Student: The target is the S-adenosylmethionine decarboxylase proenzyme from Pseudomonadota, and the binder is a nanobody.
Target sequence: MSATVASYLPCGRHLIADLYGVAAEKLRDASSMEALLRAAAEAAGAHILFSHFHSFDAGQGITGVVLLAESHITIHTWPEHGYAALDIFICGQAQAELALQYIKQSLAATHCELNRIQRGQSKM
Starting nanobody: EVQLVESGGGVVQPGGSLRLSCVASRITRLSDFMAWYRQTPGNQRDWLATIASDTLINYADSVKGRFTVSRDNAKNTVYLQMNSLRPEDTALYYCRDILRDYWGQGTLVTVSS

Modelled complex:
């Protein structure tokens, strides 16, 4: 395994977070959401490869993805319910938790229901 | 205006240690997300570590186990303890307030053989 590949062993923490109590305006703007999730990845020390965010008509919300060398972050929002479904899959446990905390603080979510799933097989 | 000032850089032999400080001025509190980066001539800045709390910290693989980040909110200061320094650690070291996107001007670390 080369030194470059060794940094990304087949393992990871999958955080599946339901964010509640988010102001609707924070959940409608695809450009702002993209910037937020890219900043979360940056705060976690992840390497961004690509991102894309789609805004649905009539303020129905956003769906988007940030692709990382370490895996990905995805989100889907329902502004009318103040709700975001957040999916963080990153190799390192501290990386995933840092990204989650950044997003929760930036969105000012009042409640978060979190499931943590270990993925892959590794000695990590 | 907010000013982040790094200090503690200098010349050290391989295997040596240095402690860098980053002091924030003209604000009452550091951001919850502070980070350290470094840059060599002709290259982009490399992320080294992010600290959100005493227990929520992440490090780049190249420095994990050798570098330790910490913070003292009463002094508006973030620290980077660098141990087992190597020539490839020679760089200009920056601290960053990620939420506000503020950068310091950097402090130079030279590890000479």
């Amino acid at each position: 395994m080369s030194a470059t590949v060794a940094s990304y062993l087949p393992c990871g923490r999958h955080l599946i977070a339901d964010l509640y109590g988010v102001a609707a305006e924070k959940l409608r703007d695809a450009s702002s959401m993209e910037a937020l999730l890219r900043a979360a990845a940056e705060a976690a020390g992840a390497h961004i490869l690509f991102s894309h965010f789609h805004s649905f008509d009539a303020g129905q919300g956003i769906t988007g993805v940030v692709l990382l060398a370490e895996s990905h972050i995805t989100i889907h929002t329902w502004p009318e319910h103040g709700y975001a479904a957040l999916d963080i899959f990153i190799c390192g446990q501290a990386q995933a938790e840092l990204a989650l905390q950044y997003i929760k603080q930036s969105l000012a979510a009042t409640h978060c229901e979190l499931n943590r799933i270990q993925r892959g097989q590794s000695k990590m | 205006e907010v000013q982040l000032v790094e200090s503690g850089g200098g010349v050290v032999q391989p295997g040596g240690s240095l402690r860098l400080s980053c002091v924030a001025s003209r604000i009452t509190r550091l951001s919850d997300f502070m980070a350290w980066y470094r840059q060599t001539p002709g290259n982009q800045r490399d992320w080294l570590a992010t600290i959100a709390s005493d227990t929520l910290i992440n490090y780049a693989d190249s420095v994990k186990g050798r570098f330790t980040v910490s913070r003292d909110n009463a002094k508006n200061t973030v620290y980077l303890q660098m141990n087992s320094l190597r020539p490839e650690d020679t760089a200009l070291y920056y601290c960053r307030d990620i939420l506000r996107d503020y950068w310091g001007q950097g402090t130079l670390v030279t590890v000479s053989s």
Every structure and every verdict on binding here is computed, taken from how a structure prediction model scores the interface, and none is measured. The first mutant carries F33Y in CDR1, L56K in CDR2 and L99F in CDR3, counting residues straight along the chain. In the starting design, F33 packs against the target's L98, Q101 and Y102, L56 against E97, L98 and Q101, and L99 against Y102. How would this mutant fare against the target?

Tutor: Likely worse than the starting design, by prediction, so that design remains the best so far. The model can't place the new side chains with confidence, so there are no new contacts to read. L56K puts a charge where a greasy side chain sat, which may hurt, but three mutations came together and none can be blamed alone.

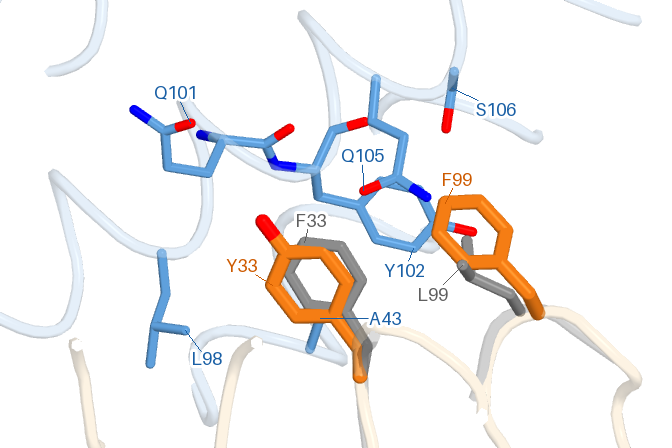
Close-up of F33Y and L99F laid onto the earlier design's pose, with old side chains gray, new ones orange and target residues, including L98, Q101 and Y102, blue. In every panel, a dashed line is a polar contact in that particular model; the text goes by what most predictions agree on, which may be fewer bonds.

Student: Next is T50Y alone. T50, in CDR2, hydrogen-bonds through its side chain to the backbone of the target's A43 and packs on A43 and L98. Is the mutant predicted to bind more strongly?

Tutor: No, it appears to bind much more weakly, and the best design so far is unchanged. No reliable pose comes with it. Tyrosine is far bulkier than threonine, so a plausible inference is that this spot beside A43 has little room for it.

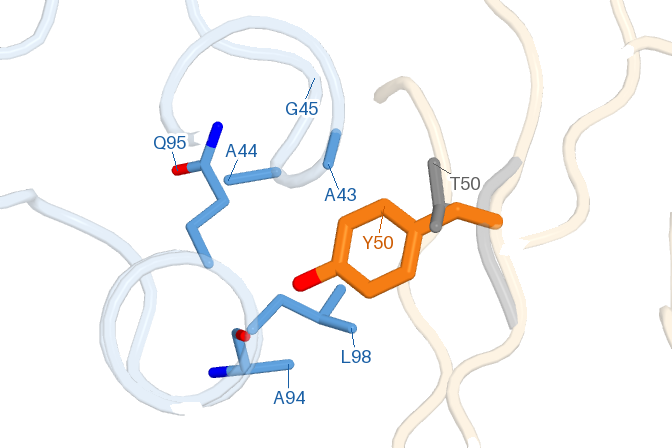
Close-up of T50Y laid onto the earlier design's pose, with the target's A43, A44 and L98 among the residues drawn.

Student: What about D32S in CDR1? D32 hydrogen-bonds to the target's Q105 and packs against it. Does the mutation push the predicted affinity up or down?

Tutor: Down, in the prediction, though not drastically. The best design so far keeps D32. The serine's contacts can't be read with confidence. Serine is smaller and uncharged, so it may simply reach Q105 less well.

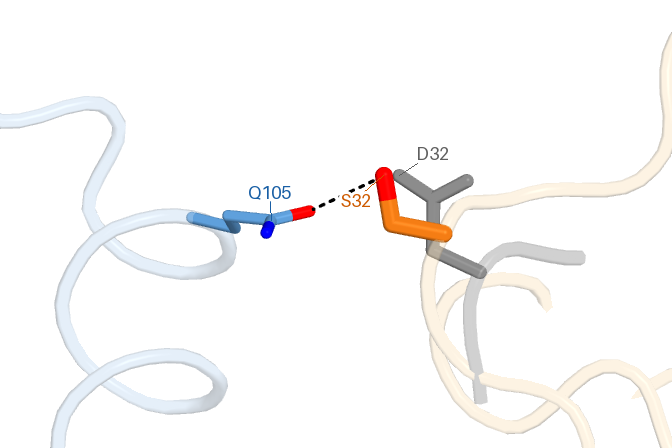
Close-up of D32S beside the target's Q105.

Student: Now a pair, T50L in CDR2 with I98V in CDR3. T50 has its bond to the backbone of A43 and its packing on A43 and L98, while I98 packs on A43 as well. How would the double mutant compare with the best design so far?

Tutor: Likely far worse, according to the model, so neither mutation is kept. The new contacts are unresolved. Leucine has no polar group to replace threonine's hydrogen bond, which may matter, but I98V changed too and the two effects can't be separated.

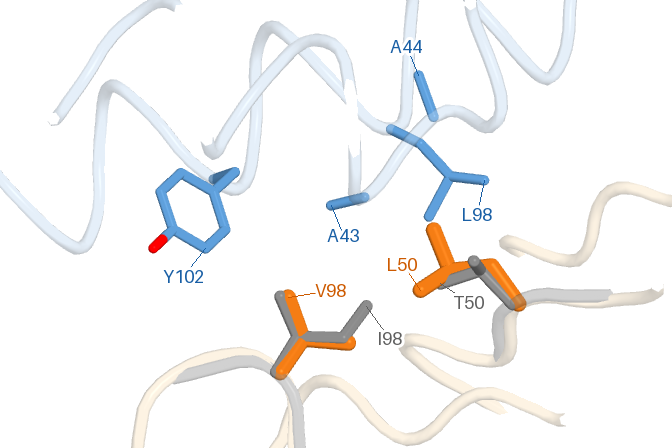
Close-up of T50L and I98V laid onto the earlier design's pose, near the target's A43 and L98.

Student: Take T50I and L56W in CDR2, together with L99V in CDR3. T50 bonds to A43's backbone, L56 lies against the target's E97, L98 and Q101, and L99 packs on Y102. Is this mutant expected to bind more strongly?

Tutor: No, the prediction is much weaker binding, and the best design so far stands. Again the model offers no trustworthy placement. Isoleucine, like leucine, can't make threonine's side-chain hydrogen bond, which is one possible cause among three simultaneous changes.

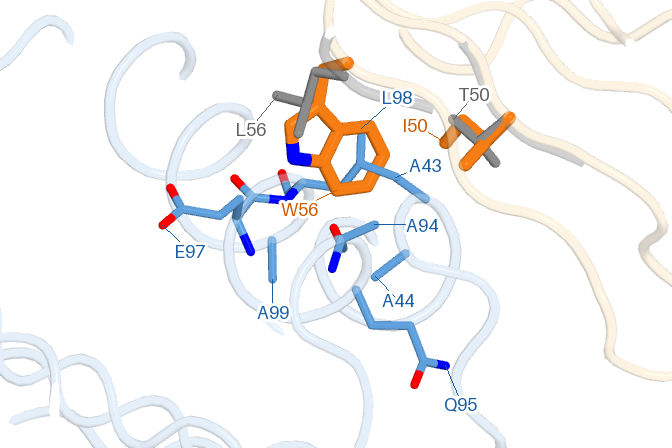
Close-up of T50I and L56W laid onto the earlier design's pose, with the target's A43, E97 and L98 among the residues drawn.

Student: The next mutant combines F33G in CDR1 with R96D in CDR3. F33 packs on the target's L98, Q101 and Y102, and R96 forms a salt bridge with the target's E42. Up or down?

Tutor: Sharply down, in the model's estimate, so both original residues stay. No confident contacts emerge. Glycine removes the aromatic ring, and R96D sets a negative charge near the negative E42. Either could plausibly hurt, and the pair doesn't say which does more.

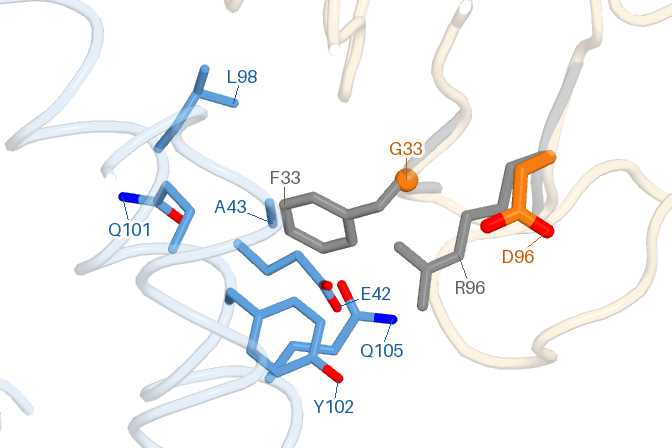
Close-up of F33G and R96D laid onto the earlier design's pose, with the target's E42, L98 and Y102 among the residues drawn.

Student: Suppose the binder carries F33I, T50Y and L99F. F33 and L99 both touch the target's Y102, and T50 holds the backbone of A43. How would it fare?

Tutor: Likely far worse than the best design so far, which is therefore retained. The pose is too uncertain to list new contacts. T50Y alone was already predicted to be very costly, so it could account for much of the drop. What F33I and L99F contribute remains unknown.

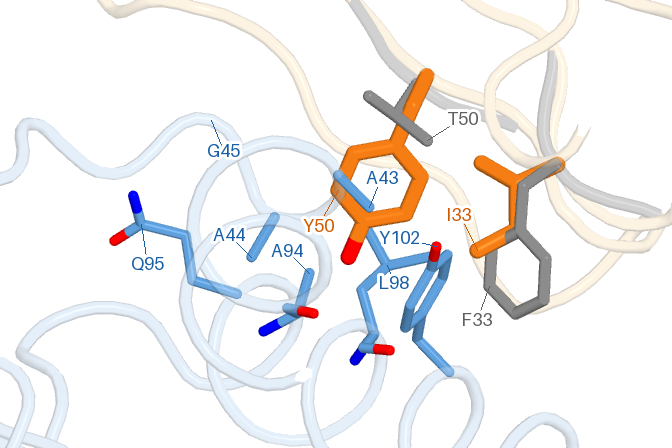
Close-up of F33I and T50Y laid onto the earlier design's pose, with the target's A43, L98 and Y102 among the residues drawn.

Student: Then L56I in CDR2 with R96M and L99F in CDR3. L56 packs on the target's E97, L98 and Q101, R96 pairs with E42, and L99 sits on Y102. Is stronger binding predicted?

Tutor: No, much weaker binding is predicted, and nothing is carried forward. The new side chains have no dependable placement. Methionine is uncharged and can't keep the salt bridge to E42, a likely loss, though the other two mutations may share the blame.

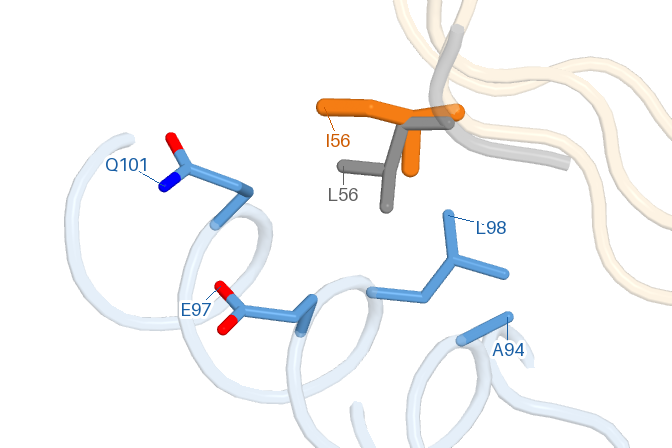
Close-up of L56I laid onto the earlier design's pose, with the target's E97, L98 and Q101 among the residues drawn.

Student: I'd like your view on A52L with L56D, both in CDR2. A52 only grazes the target's L98, while L56 packs on E97, L98 and Q101. Which way does the affinity go?

Tutor: Down, and by a large margin, in the prediction. The best design so far is still the starting one. No contacts can be assigned to the new residues. L56D brings a negative charge close to the target's negative E97, which probably doesn't help, but A52L isn't tested separately.

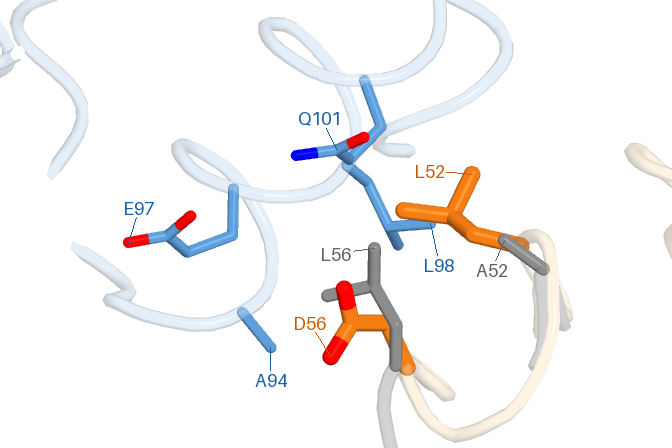
Close-up of A52L and L56D laid onto the earlier design's pose, with the target's E97, L98 and Q101 among the residues drawn.

Student: Three CDR3 mutations now: R96H, I98V and L99E. They replace the salt bridge to the target's E42, the packing on A43 and the packing on Y102. How does the mutant compare?

Tutor: It's likely far worse, as modelled, so CDR3 stays as it was. The model isn't sure where the new side chains go. L99E swaps a greasy residue for a charged one, and histidine is a less dependable positive charge than arginine. Those are reasonable suspects, not isolated causes.

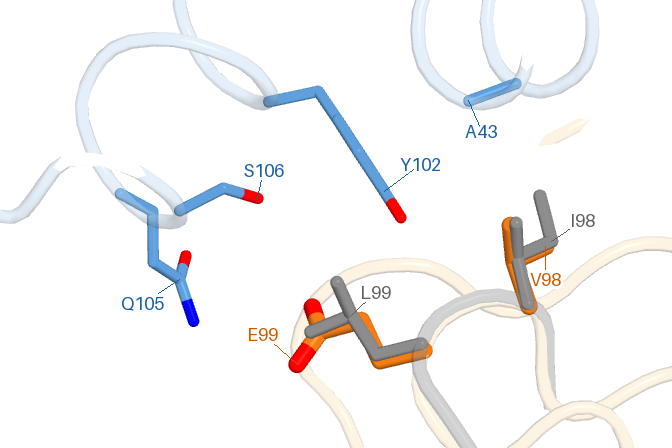
Close-up of I98V and L99E laid onto the earlier design's pose, with the target's A43 and Y102 among the residues drawn.

Student: Next, D32N in CDR1 with A52P in CDR2. D32 bonds to and packs on the target's Q105, and A52 makes only slight contact with L98. Is this mutant predicted to bind more strongly?

Tutor: No, it appears to bind more weakly, and neither mutation is adopted. Its contacts are unresolved. Asparagine is close to aspartate in size but lacks the charge, while proline is rigid and could disturb the loop. The result can't tell these possibilities apart.

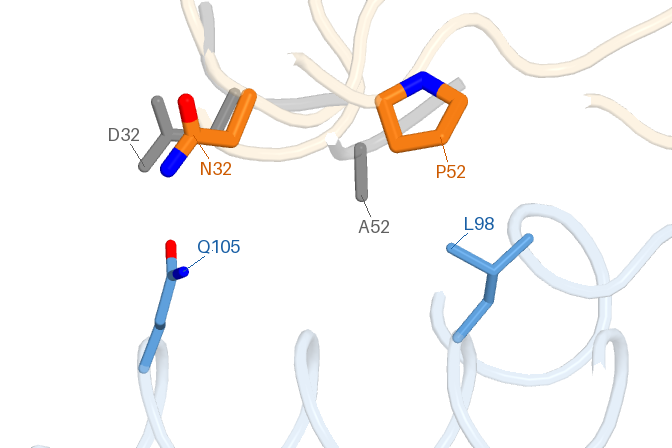
Close-up of D32N and A52P near the target's Q105 and L98.

Student: What of I57V and N58F in CDR2 with R96N in CDR3? I57 lightly touches the target's A94 and L98. N58's side chain bonds to the backbone of A44 and packs on A94 and Q95. R96 pairs with E42. Up or down?

Tutor: Far down, by prediction, so the best design so far is unaltered. There is no firm pose to interpret. Asparagine at 96 carries no charge to answer E42, and phenylalanine at 58 gives up a polar side chain for a bulky ring. Either may contribute.

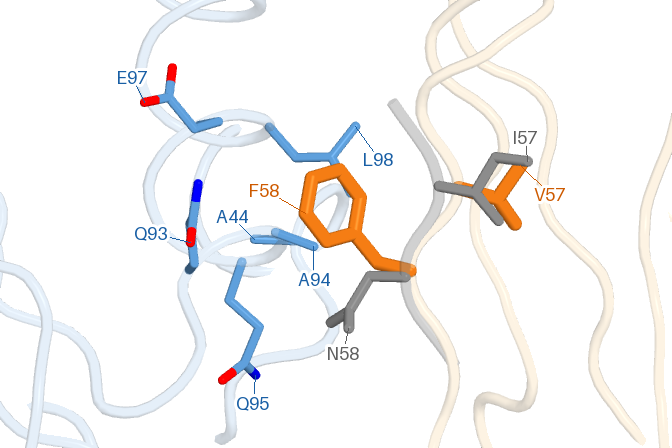
Close-up of I57V and N58F laid onto the earlier design's pose, with the target's A44, A94 and Q95 among the residues drawn.

Student: Here is L56I by itself. L56 packs on the target's E97, L98 and Q101, and isoleucine is just as greasy. How would that mutant fare?

Tutor: Likely far worse, the model says, and L56 is kept. It gives no confident contacts for I56. Since size and greasiness barely change, the side chain's branching is the likely issue. This single mutation shows that L56I could by itself have sunk the earlier triple mutant that contained it.

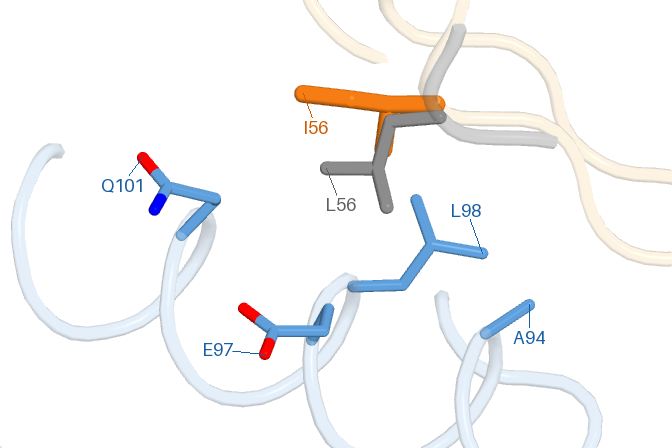
Close-up of L56I laid onto the earlier design's pose, with the target's E97, L98 and Q101 among the residues drawn.

Student: Now T55G in CDR2 with L99N in CDR3. T55 has no steady contact with the target, and L99 packs on Y102. Is this mutant expected to bind more strongly?

Tutor: Yes, it appears to bind more strongly, so T55G and L99N both join the best design so far. N99 merely brushes the target's Y102, and G55 touches nothing steadily. Elsewhere, the binder's D54 gains a hydrogen bond to Q101, while D32 loses its contacts with Q105 and L56 its packing on Q101. Glycine's flexibility may help the loop resettle, but the two mutations aren't separated.

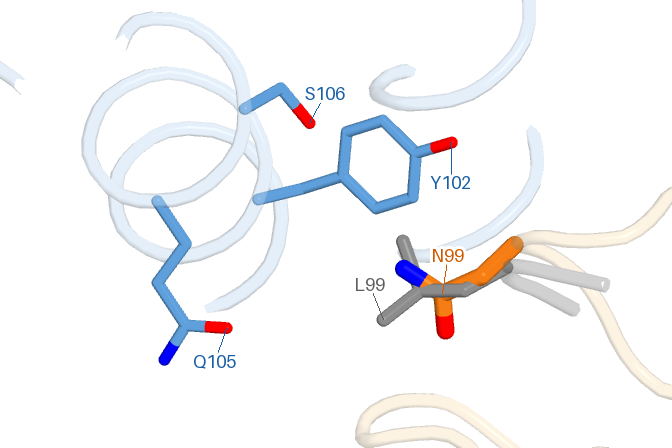
Close-up of L99N, with the target's Y102 and Q105 among the residues drawn.

Student: On that new best design, try I57K. I57, in CDR2, makes slight contact with the target's A94 and L98. Which way does the affinity move?

Tutor: Up, in the prediction, and K57 is carried forward. The lysine itself only skims Q95 and L98. The clearer gains are around it: the binder's W47 packs on the target's Q93, N58's side chain bonds to Q93's backbone, and D61 bonds to Q93 through its own backbone. A long, polar side chain may suit this edge better than a greasy one.

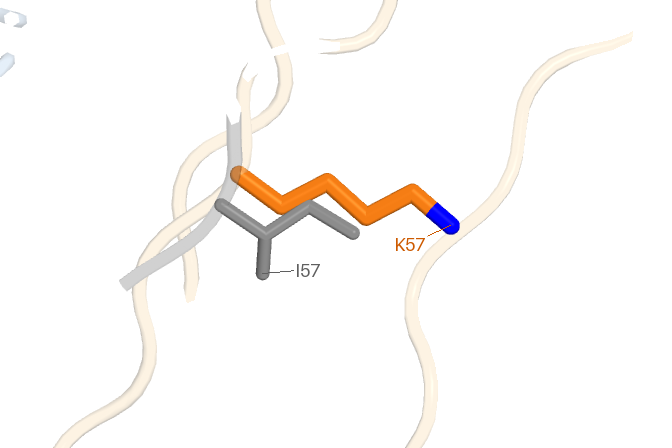
Close-up of I57K, with no target residue close enough to be drawn.

Student: With T55G, L99N and I57K in place, consider L56K, K57N and R96Q. L56 now packs on the target's E97 and L98, K57 skims Q95 and L98, and R96 still pairs with E42. How would it compare?

Tutor: Likely far worse than the best design so far, by the model's reckoning, so all three mutations are dropped. No new contact is confidently placed. Glutamine is polar but uncharged, so the salt bridge to E42 can't persist. That is one likely cost, mixed with two others.

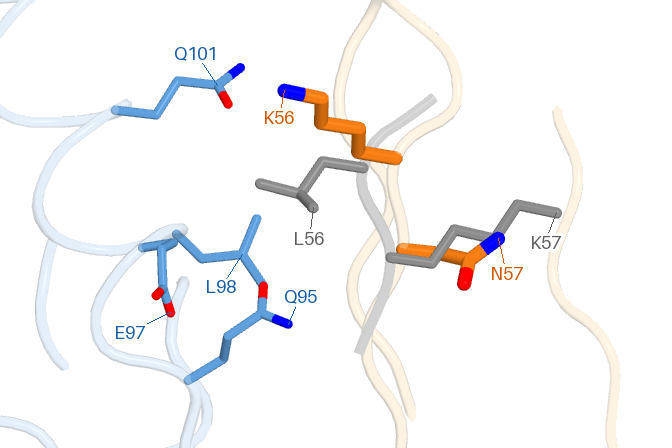
Close-up of L56K and K57N laid onto the earlier design's pose, with the target's Q95, E97 and L98 among the residues drawn.

Student: F33Y returns, this time alone. In the present best design, F33 packs on the target's Q101, Y102 and Q105. Is the tyrosine predicted to strengthen binding?

Tutor: No, it appears to bind much more weakly, and F33 stays. Yet Y33 is placed well: it packs on L98 and Y102 and hydrogen-bonds to Q101, Q105 and the backbone of Y102. The binder's I98 also gains packing on A39, while W47 loses Q93. Those contacts don't explain so large a drop. A cost of burying the added hydroxyl is only a guess.

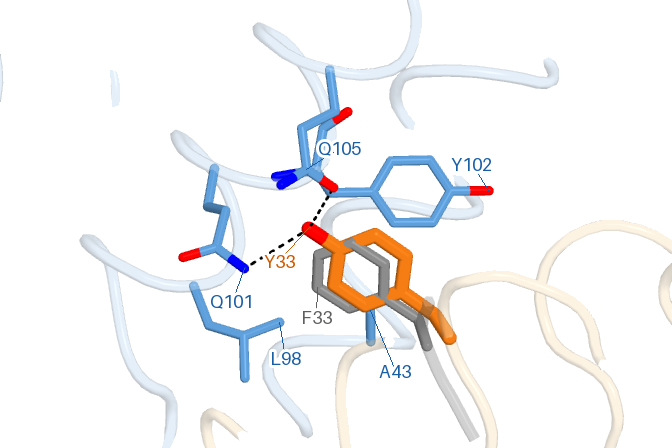
Close-up of F33Y, with the target's L98, Q101, Y102 and Q105 among the residues drawn.

Student: Next come S53G, N58S and Y59L, all in CDR2. S53 has no steady contact, N58 bonds to the backbone of the target's Q93 and packs on Q95, and Y59 grazes Q93. Up or down?

Tutor: Up, and by a wide margin, in the prediction. All three mutations enter the best design so far. S58 packs on A94, while G53 and L59 hold no steady contact. The Q93 contacts of W47 and D61 disappear too, so a contact tally doesn't explain the gain. The smaller serine may fit more easily beside A94, but credit belongs to the trio.

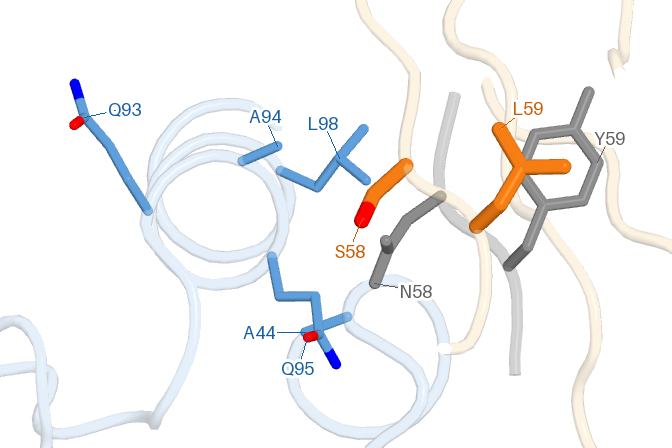
Close-up of N58S and Y59L, with the target's Q93, A94 and Q95 among the residues drawn.

Student: And S31N, in CDR1, on top of all that? S31 has no steady contact with the target. How would the mutant fare?

Tutor: Likely worse than the best design so far, as predicted, so S31 remains. N31 makes no steady contact either, and F33 even gains packing on the target's Q105. The contacts leave this result unexplained.

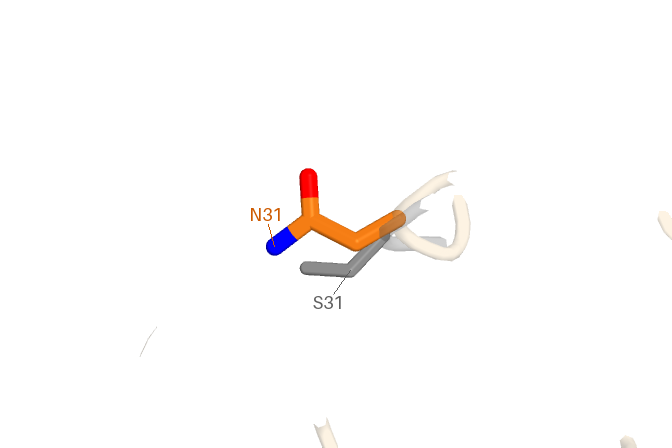
Close-up of S31N, with no target residue close enough to be drawn.

Student: Which design comes out on top overall?

Tutor: The one carrying S53G, T55G, I57K, N58S, Y59L and L99N, predicted to bind far better than the starting design.
Final nanobody: EVQLVESGGGVVQPGGSLRLSCVASRITRLSDFMAWYRQTPGNQRDWLATIAGDGLKSLADSVKGRFTVSRDNAKNTVYLQMNSLRPEDTALYYCRDINRDYWGQGTLVTVSS

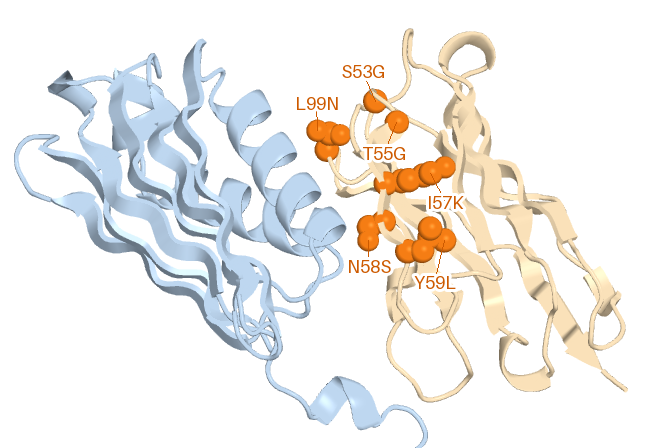
The whole final complex, target pale blue and binder pale orange, with the side chains that differ from the start as orange spheres.

Student: So what does this target want from a binder?

Tutor: The predictions favor a greasy core against the target's L98 and Y102. Position 33 wants phenylalanine: even tyrosine alone is predicted to be costly, despite its extra hydrogen bonds. Position 56 wants leucine, since isoleucine alone fails in the model, and lysine, tryptophan and aspartate fail in company. I98 packs on A43, but valine there was never tested alone.

Around that core, polar groups matter. Position 50 favors a small side chain that can hydrogen-bond to A43's backbone. Tyrosine alone is predicted to fare badly, as do leucine and isoleucine in combinations. Position 96 probably wants a positive charge facing E42, because every replacement lost, though always alongside other mutations. D54 reaches Q101 in the final design, and W47 packs on A44, G45 and Q95; neither was varied.

At the edge, lysine is favored at 57, and serine at 58 is accepted within a winning trio. Position 99 tolerates asparagine beside T55G, so greasy packing on Y102 isn't essential there. D32 is less clear: both replacements were predicted to be worse, yet its contact with Q105 vanished in an improved design. Avoid bulk at 50, changes to L56 and loss of charge at 96, and remember that a residue touching nothing, like S31, can still matter in the prediction.